# Substitutions in a minibinder against a Zixibacteria Impact domain

A tyrosine near the end of a β-strand marks the binding site on the Impact N-terminal domain-containing protein from candidate division Zixibacteria bacterium SM1_73. The starting design, a 68-residue minibinder, lays one of its own strands alongside this one. All structures and binding effects described here come from computation, not experiment.

Target sequence: MRDNSPDEYLTIKDFARSKLKVKGSIFIATARSVSSEEEAKEWIKKISKEFFDAAHQCFAYKIKIDQSEIVKYGDAGEPRGTAGSPILSAIESEELSNVLVGVTRYFGGTKLGTGGLSRAYRQSAKAVLRDCEKVRKFVTAKVHFQFHISHTGRVNQVLKQFDCRILEKSYEENVTMRVEVRKNEFEKLKKELLELTNGQIKFIR

Starting binder sequence: MSDENEFGRVELDGDRARFYISDEASGELDRIFRRYQAAMAGAEDWEERRAVAEKYAEEFLEEVEAEE

Here is the predicted structure of the unmutated complex.
Amino acid sequence: MRDNSPDEYLTIKDFARSKLKVKGSIFIATARSVSSEEEAKEWIKKISKEFFDAAHQCFAYKIKIDQSEIVKYGDAGEPRGTAGSPILSAIESEELSNVLVGVTRYFGGTKLGTGGLSRAYRQSAKAVLRDCEKVRKFVTAKVHFQFHISHTGRVNQVLKQFDCRILEKSYEENVTMRVEVRKNEFEKLKKELLELTNGQIKFIR
Amino acid sequence: MSDENEFGRVELDGDRARFYISDEASGELDRIFRRYQAAMAGAEDWEERRAVAEKYAEEFLEEVEAEE
């Protein structure tokens, strides 16, 4: 059965690194789960610093952002289309989102040609992704709200029912919370919180 | 091979679009994607989302061609 939920995606659980040698050249692939472009760019920078002496720092990433999806890729001085696109192809063949694959190349003295490079980059990316445990996740929405402390027990129960993650919580005259909930459950959660508090909940922007 | 060496491409998928942007592309492709995101947030049904996707896919392709 095909899963077409707009807020659901397959990604990797953690990270992996693998090494492939082709005609003396070394390809070091690093795969990371990422939840934003900012995070992906930070990992690209970190990988580039780790392998500062490498000839090429190629990458591709695919990120699900709300109802949208963006894909970025870079050849980093390799002939256009020989690195970024092959890496992306590996990500897509695994049907993954929210993943970055960087492939660092050390030149080994023997030229590979554009076809050879393309195959090597794709093969390197496929190898590292094969080593990754796959996990299904959901796109989330954030809800920021305030309620009288007398509702705390019932609010907490509803938050557990919806598998919410509490991001922030403060206690003053009222309880203020910022929580994360699966996007498809966002409207249901808001409705339940309103009903539970007899309308005495305030949603904050 | 299916992929050409381009600054970007876009695929329509039902009522959504998927945007592919090369590291070599100008920031204009990113700006088009951001406007698409904003418009999609305001779309209420399948037909509105499809219209948004088609509009921004066309705009994106025009920019890709202009950058070549």
């Amino acid at each position: 059965m095909r899963d077409n939920s707009p807020d659901e995606y397959l990604t990797i659980k953690d990270f992996a690194r693998s090494k492939l040698k082709v005609k003396g050249s070394i390809f070091i692939a690093t795969a990371r789960s990422v939840s934003s472009e900012e995070e992906a760019k930070e990992w690209i920078k970190k990988i580039s610093k780790e392998f500062f002496d490498a000839a090429h720092q190629c990458f591709a990433y695919k990120i699900k952002i709300d109802q949208s999806e963006i894909v970025k890729y870079g050849d980093a001085g390799e002939p256009r289309g020989t690195a970024g696109s092959p890496i992306l192809s590996a990500i897509e063949s695994e049907e993954l989102s929210n993943v970055l694959v960087g492939v660092t190349r050390y030149f080994g003295g023997t030229k590979l040609g554009t076809g050879g490079l393309s195959r090597a980059y794709r093969q390197s990316a496929k190898a590292v992704l094969r080593d990754c445990e796959k996990v299904r996740k959901f796109v989330t929405a954030k809800v920021h709200f305030q309620f009288h402390i007398s509702h705390t027990g019932r609010v907490n129960q509803v938050l557990k029912q919806f598998d919410c993650r509490i991001l922030e919580k403060s206690y003053e005259e009222n309880v203020t919370m910022r929580v994360e909930v699966r996007k498809n459950e966002f409207e249901k959660l808001k409705k339940e919180l309103l009903e539970l508090t007899n309308g005495q909940i305030k949603f904050i922007r | 091979m299916s992929d050409e060496n381009e600054f970007g491409r876009v695929e329509l998928d039902g009522d959504r679009a998927r945007f592919y942007i090369s590291d070599e592309a100008s920031g204009e492709l990113d700006r088009i994607f951001r406007r698409y995101q904003a418009a999609m947030a305001g779309a209420e049904d399948w037909e509105e989302r499809r219209a948004v996707a088609e509009k921004y896919a066309e705009e994106f392709l025009e920019e890709v061609e202009a950058e070549e």

The tyrosine is target Y73. Binder F19, I21 and D23 form backbone hydrogen bonds with target V71 and Y73, while the binder's first helix covers target S68 to I70. Each variant is compared with the parent sequence, the best design up to that point. Substitutions always refer to the binder.

## F7L+E24M

Predicted affinity decreases sharply with F7L+E24M, and the complex cannot be modelled reliably. In the parent sequence, binder loop residue F7 grazes target Y73 and R80, and E24, in another loop, forms a salt bridge with R80. Methionine cannot supply that charge, but the two substitutions' effects are not separable.

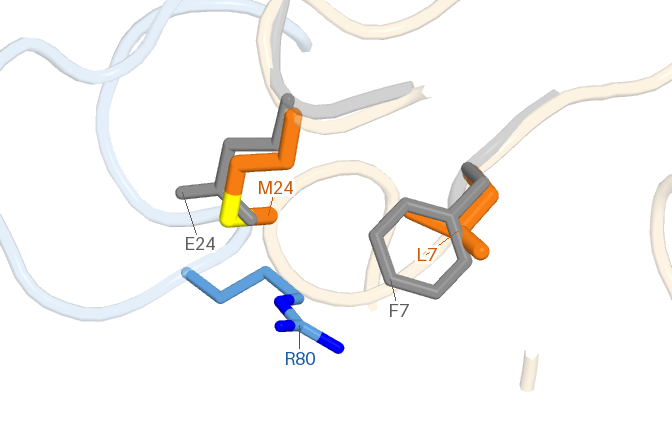
F7L+E24M near target R80, overlaid on the parent's pose, with old side chains in gray, new ones in orange and target residues in blue. These views use one predicted model apiece and draw its polar contacts as dashes; only those that persist from model to model count as bonds in the text.

## E6Q+A17N+F19Y+Y20L

This variant is a much poorer predicted binder, with an uncertain binding mode. Three substitutions fall in the binder's pairing strand, where Y20 lies against target V71 and L88 and hydrogen-bonds to target E92. Leucine lacks the hydroxyl for that bond, one possible cause among four changes.

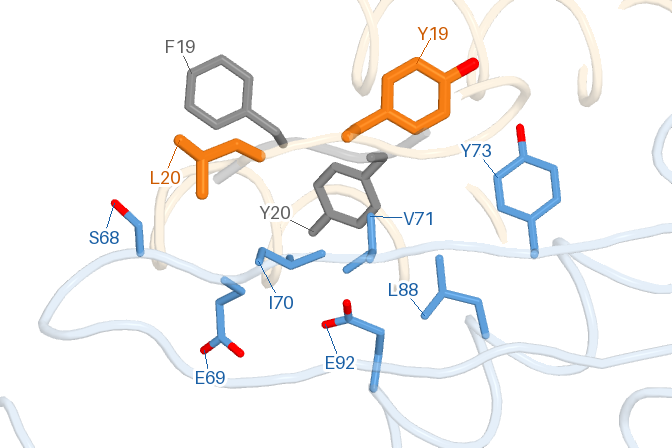
F19Y and Y20L beside target S68 to V71, Y73, L88 and E92.

## S22A+D23P

S22A+D23P is predicted to be very harmful, leaving no dependable model of the complex. Binder D23, just past the strand, contacts target F59 and G74 and shares a backbone hydrogen bond with Y73. Proline has no amide hydrogen and restricts the backbone, so it may disrupt this end of the pairing.

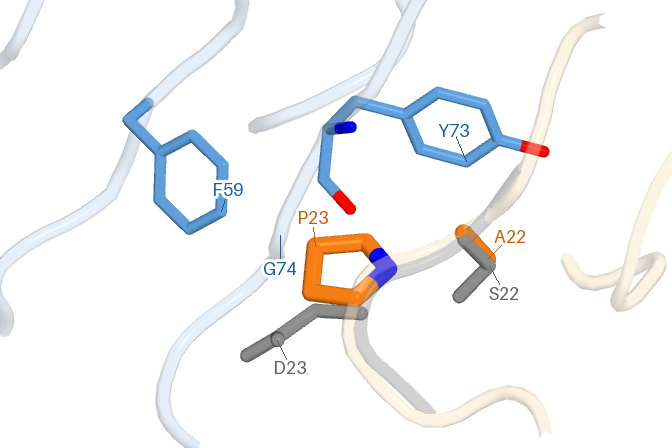
S22A+D23P overlaid on the parent's pose, near target F59, Y73 and G74.

## S22A+E24D

Predicted affinity increases with S22A+E24D, and both substitutions are carried forward. Binder A22 rests against target Y73, as serine did. The shorter D24 keeps the salt bridge to target R80 without sitting close to the like charge of target D75, which may relieve repulsion.

Binder E6 and F7 also engage R80, and Y36 gains a hydrogen bond to target S68, although I21 loses its backbone bond to Y73 and F33 its contact with S68. Since A22 is accommodated here, proline is the likelier problem in the preceding variant.

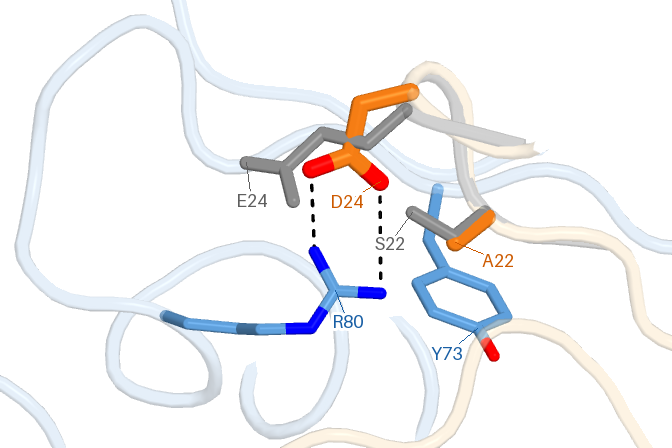
S22A+E24D beside target Y73 and R80.

## R16L

R16L is predicted to stabilize the complex and joins the parent sequence. Near the start of the binder's pairing strand, arginine touches target Q67 and hydrogen-bonds to it, including to its backbone. Leucine keeps only the packing. Those bonds therefore appear dispensable, though the contacts do not explain the gain.

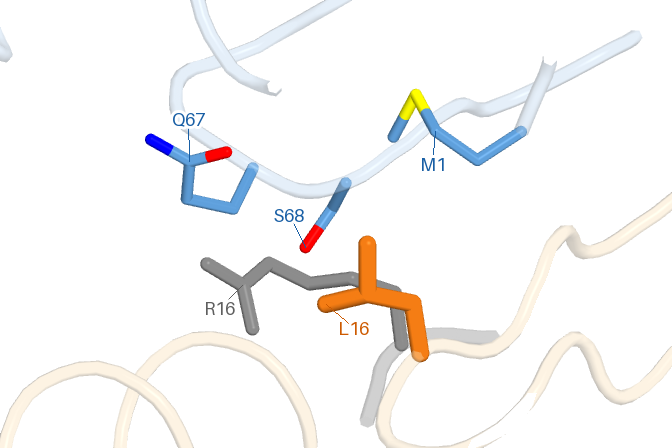
R16L with target M1, Q67 and S68.

## Q37L+M40Y

Q37L+M40Y, in the binder's first helix, gives a better predicted binder and is retained. Q37 only skims target I65, whereas leucine settles against it, a plausible gain from pairing two nonpolar side chains. Y40 lightly touches target D66 and S68, where methionine has no lasting contact.

Elsewhere, binder L16 reaches target P6, and at target R80 binder N5 gains a backbone hydrogen bond while E6 loses a salt bridge. Neither substitution can be credited alone.

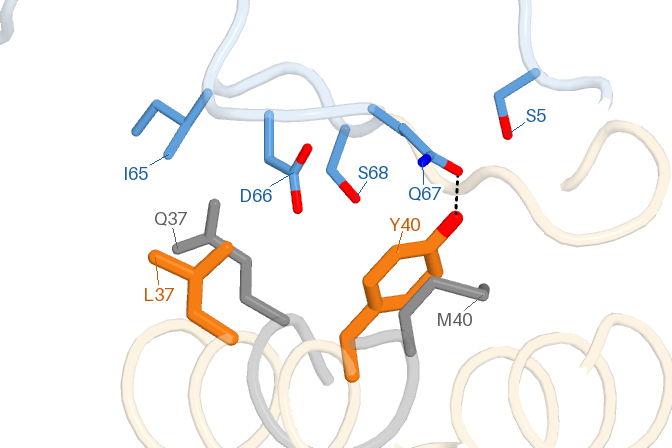
Q37L+M40Y near target I65, D66, Q67 and S68.

## E6P+L16R+Y36F+V64A

Together these substitutions are predicted to be helpful, and all four are kept. Binder P6 lies against target R80 in place of a backbone hydrogen bond, and binder N5 loses its bond there too. The restored R16 touches target Q67 but not target P6. Binder F36 stays against target S68 without tyrosine's hydrogen bond, and Y40 now rests on target D66. A64, in the binder's second helix, is away from the interface.

Packing thus replaces several polar contacts. The source of the gain is unresolved, so it does not show that arginine beats leucine at position 16.

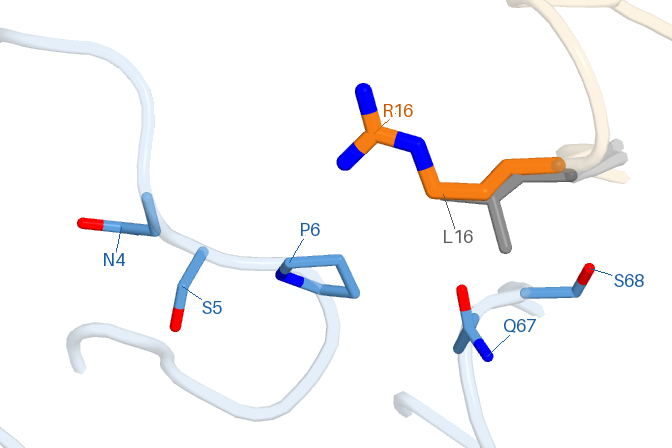
L16R with target N4, S5, P6, Q67 and S68.

## D24Q+L37G

D24Q+L37G is predicted to destabilize the complex strongly. Neutral binder Q24 gives up the salt bridge and only brushes target R80, while G37 has no side chain to cover target I65. Glycine also tends to weaken helices. Either end of the interface could account for the loss.

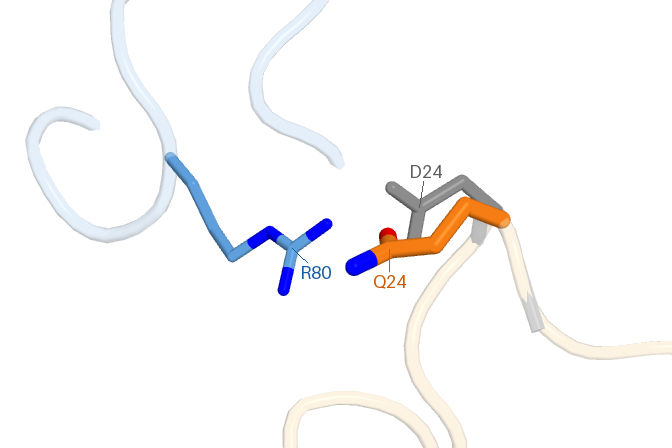
D24Q beside target R80.

## R16L+R18K+F19I+I21W

Predicted affinity falls steeply for this variant, whose placement on the target is uncertain. All four sites lie in the binder's pairing strand. R18 normally forms a salt bridge with target E69, F19 bonds to the backbone of target E69 and V71, and I21 fits against target I70 and K72. Tryptophan may be too bulky for that last space. L16, favorable earlier, is a less likely cause.

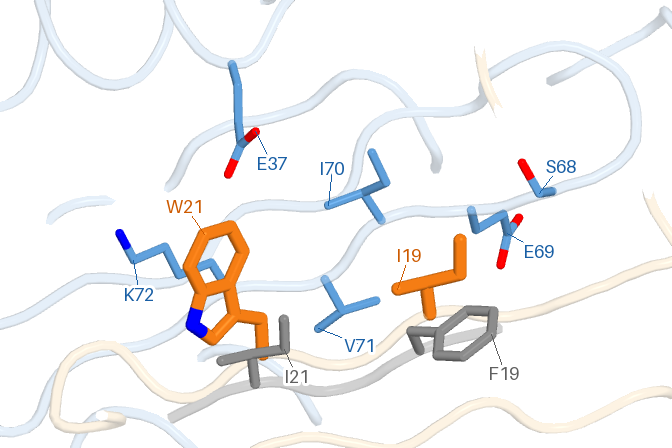
F19I and I21W along target S68 to K72, with E37 nearby.

## F19W+D30N

F19W+D30N yields a far poorer predicted binder. Binder W19 preserves the backbone bonds to target E69 and V71. In the first helix, N30 loses aspartate's salt bridge with target K72, along with its unfavorable proximity to target E37. Binder F33 and L37 also part from target I65, and F36 from S68. The larger ring or the missing charge may displace the helix, and strand pairing alone does not appear to compensate.

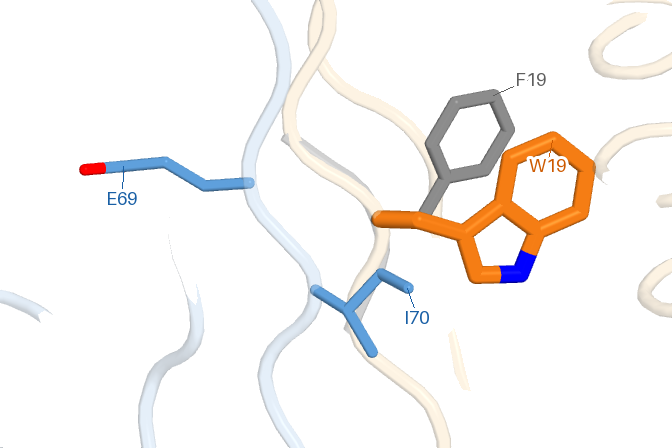
F19W beside target E69 and I70.

## Y20S+A22D

A large decrease in predicted affinity follows Y20S+A22D. Binder S20 is too short to reproduce tyrosine's packing against target V71 and L88 or its hydrogen bond to E92. Binder D22 still touches target Y73 and gains a salt bridge with R80, but sits near the negative target D75.

Further salt bridges link binder R18 to target E92 and binder D23 to target K72, while binder I21 and F33 lose contact with target I70 and I65, respectively. The new ion pairs apparently do not make up for the lost nonpolar packing.

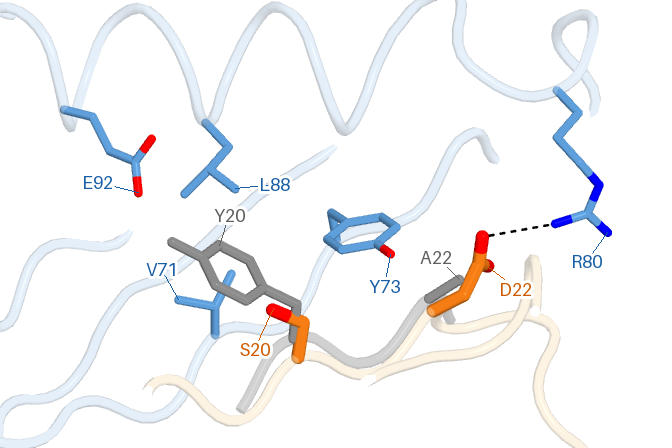
Y20S+A22D among target V71, Y73, R80, L88 and E92.

## D15G+A17H+I21Q+Y40F

The combination is predicted to be severely harmful, and no reliable bound structure emerges. Binder I21Q puts a polar amide where isoleucine meets nonpolar target I70, and A17H enlarges a strand residue whose backbone bonds to target S68 and E69. Either could matter, as could the changes to binder D15 and Y40, which neighbor target Q67 and D66.

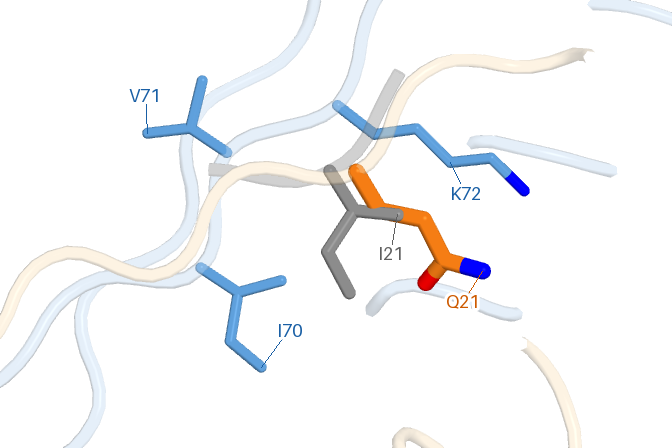
I21Q beside target I70, V71 and K72.

## A22F

Predicted affinity decreases with A22F. Binder F22 keeps the contact with target Y73 and extends to target D75 and R80. More contact is not an advantage here, perhaps because the nonpolar ring crowds two charged groups without pairing with either. This single substitution favors a small residue at the strand's end.

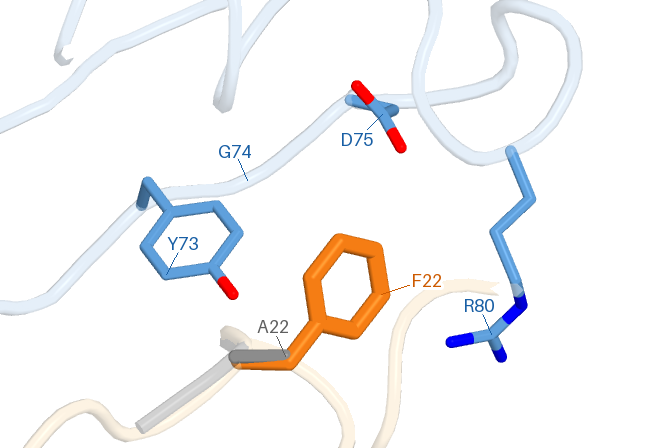
A22F with target Y73, G74, D75 and R80.

## G42E+L61M

G42E+L61M is predicted to be harmless but offers no clear gain, so the parent sequence stands. The sites lie in the binder's first and second helices, and neither holds a persistent contact with the target before or after substitution.

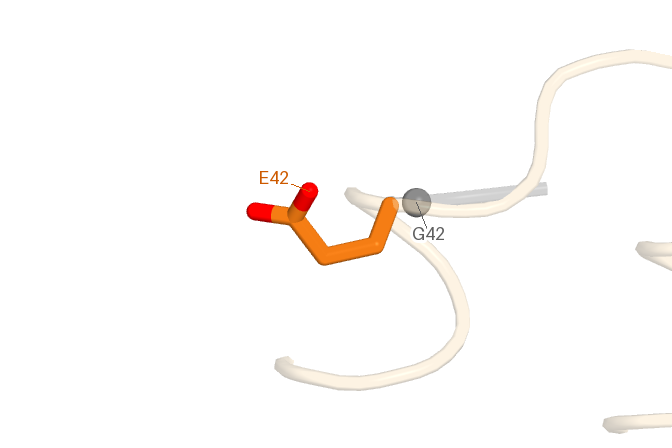
G42E, with no target residue close enough to be drawn.

## A17N+D24W

The complex is predicted to be greatly destabilized by A17N+D24W, and its geometry is uncertain. Binder W24 cannot form aspartate's salt bridge with target R80. N17 adds bulk where the binder's backbone meets target S68 and E69. Every variant that enlarges A17 fares badly, although each carries other substitutions.

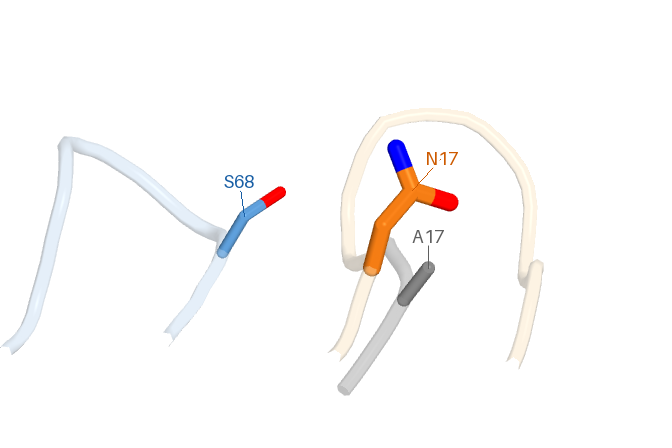
A17N beside target S68.

## P6Q+D24Y

Predicted affinity is essentially unchanged by P6Q+D24Y, which is not adopted. Binder Q6 only grazes target Y73 and R80, while Y24 lies against R80 in place of the salt bridge. Binder R16 gains contact with target P6, binder D23 leaves target F59, and binder R34 approaches the like charge of target K72.

Aromatic rings can interact favorably with arginine, which may compensate here. The salt bridge is not essential in this variant, so its loss need not explain the other poor results at position 24.

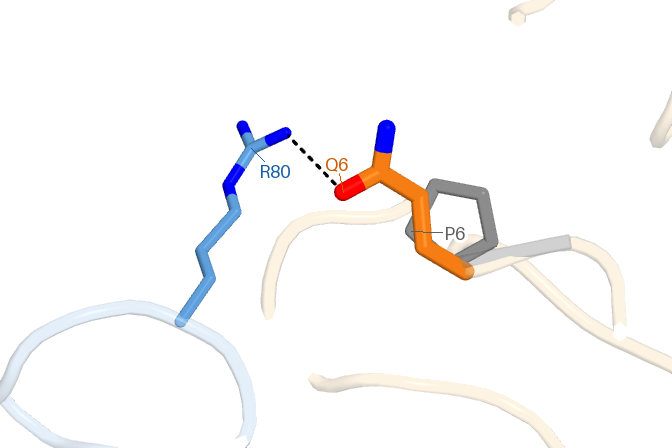
P6Q beside target R80.

## R16P+Y20Q+D23Y+R34Y

This variant is a markedly poorer predicted binder and cannot be placed with confidence. Binder P16 introduces a residue ill suited to strands, Q20 removes the ring that covers target V71 and L88, and Y23 adds bulk by target F59. Binder R34 has no stable target contact to lose. The three other changes are all plausible causes.

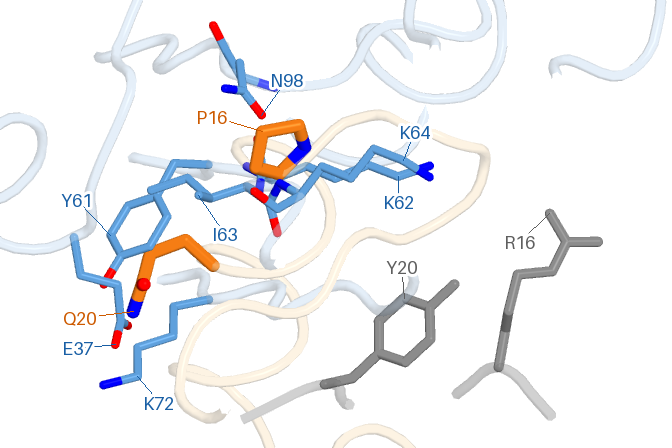
R16P and Y20Q overlaid on the parent's pose, with target residues including E37, K62 and K72.

## R18E+F33W

R18E+F33W is predicted to be highly harmful, with no trustworthy binding mode. Reversing the charge of binder R18 could suit nearby target K62, but replaces the salt bridge to target E69 with likely repulsion. In the binder's helix, W33 may overfill the space that phenylalanine occupies against target I65 and I70. The two effects cannot be separated.

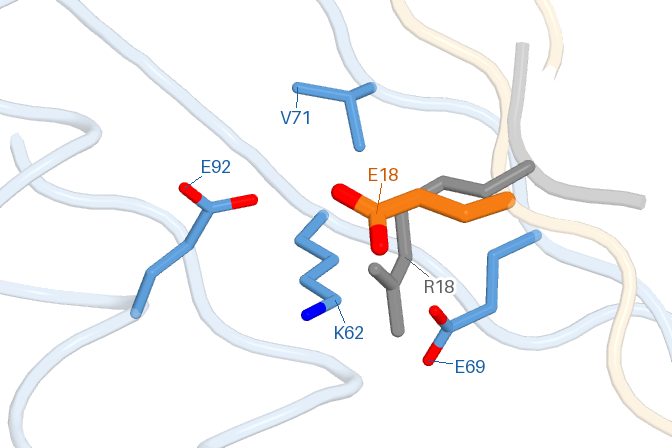
R18E overlaid on the parent's pose, near target K62, E69, V71 and E92.

## Final design and target preferences

The best design is the one produced by E6P+L16R+Y36F+V64A. It differs from the start by E6P+S22A+E24D+Y36F+Q37L+M40Y+V64A, with position 16 back to arginine. Its predicted affinity is far higher, and its interface is modelled with confidence.

Final binder sequence: MSDENPFGRVELDGDRARFYIADDASGELDRIFRRFLAAYAGAEDWEERRAVAEKYAEEFLEEAEAEE

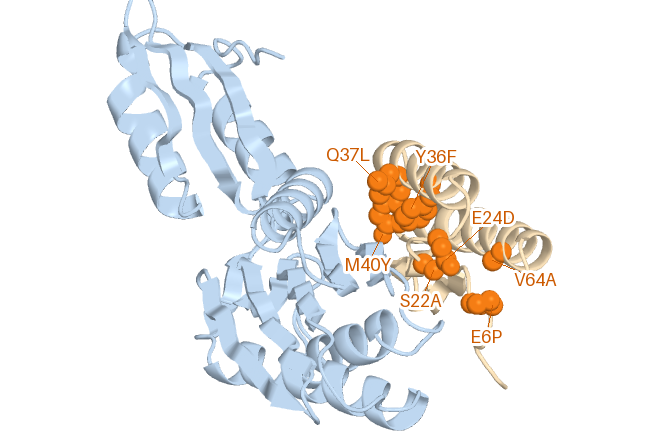
The final complex, with the target in pale blue, the binder in pale orange and side chains that differ from the start as orange spheres.

The predictions favor a binder strand that pairs with target E69, V71 and Y73 through the backbone of binder positions 17, 19, 21 and 23. Its preferred side chains are small at 17 and 22, positive at 18 for target E69, tyrosine at 20 for target V71, L88 and E92, and nonpolar but moderate in size at 21 for target I70. Position 16 accepts arginine or leucine.

Beside the strand, the models favor a helix that covers target I65 to I70 with binder F33, F36, L37 and Y40, and offers D30 to target K72. Target R80 is met by binder P6, F7 and D24, with tyrosine at 24 tolerated alongside Q6.

The predictions disfavor phenylalanine at binder position 22. On the weaker evidence of combined substitutions, they also disfavor proline at 16 or 23, tryptophan at 19, 21 or 33, a negative charge at 18, and removal of the nonpolar surface of Y20, I21 or L37.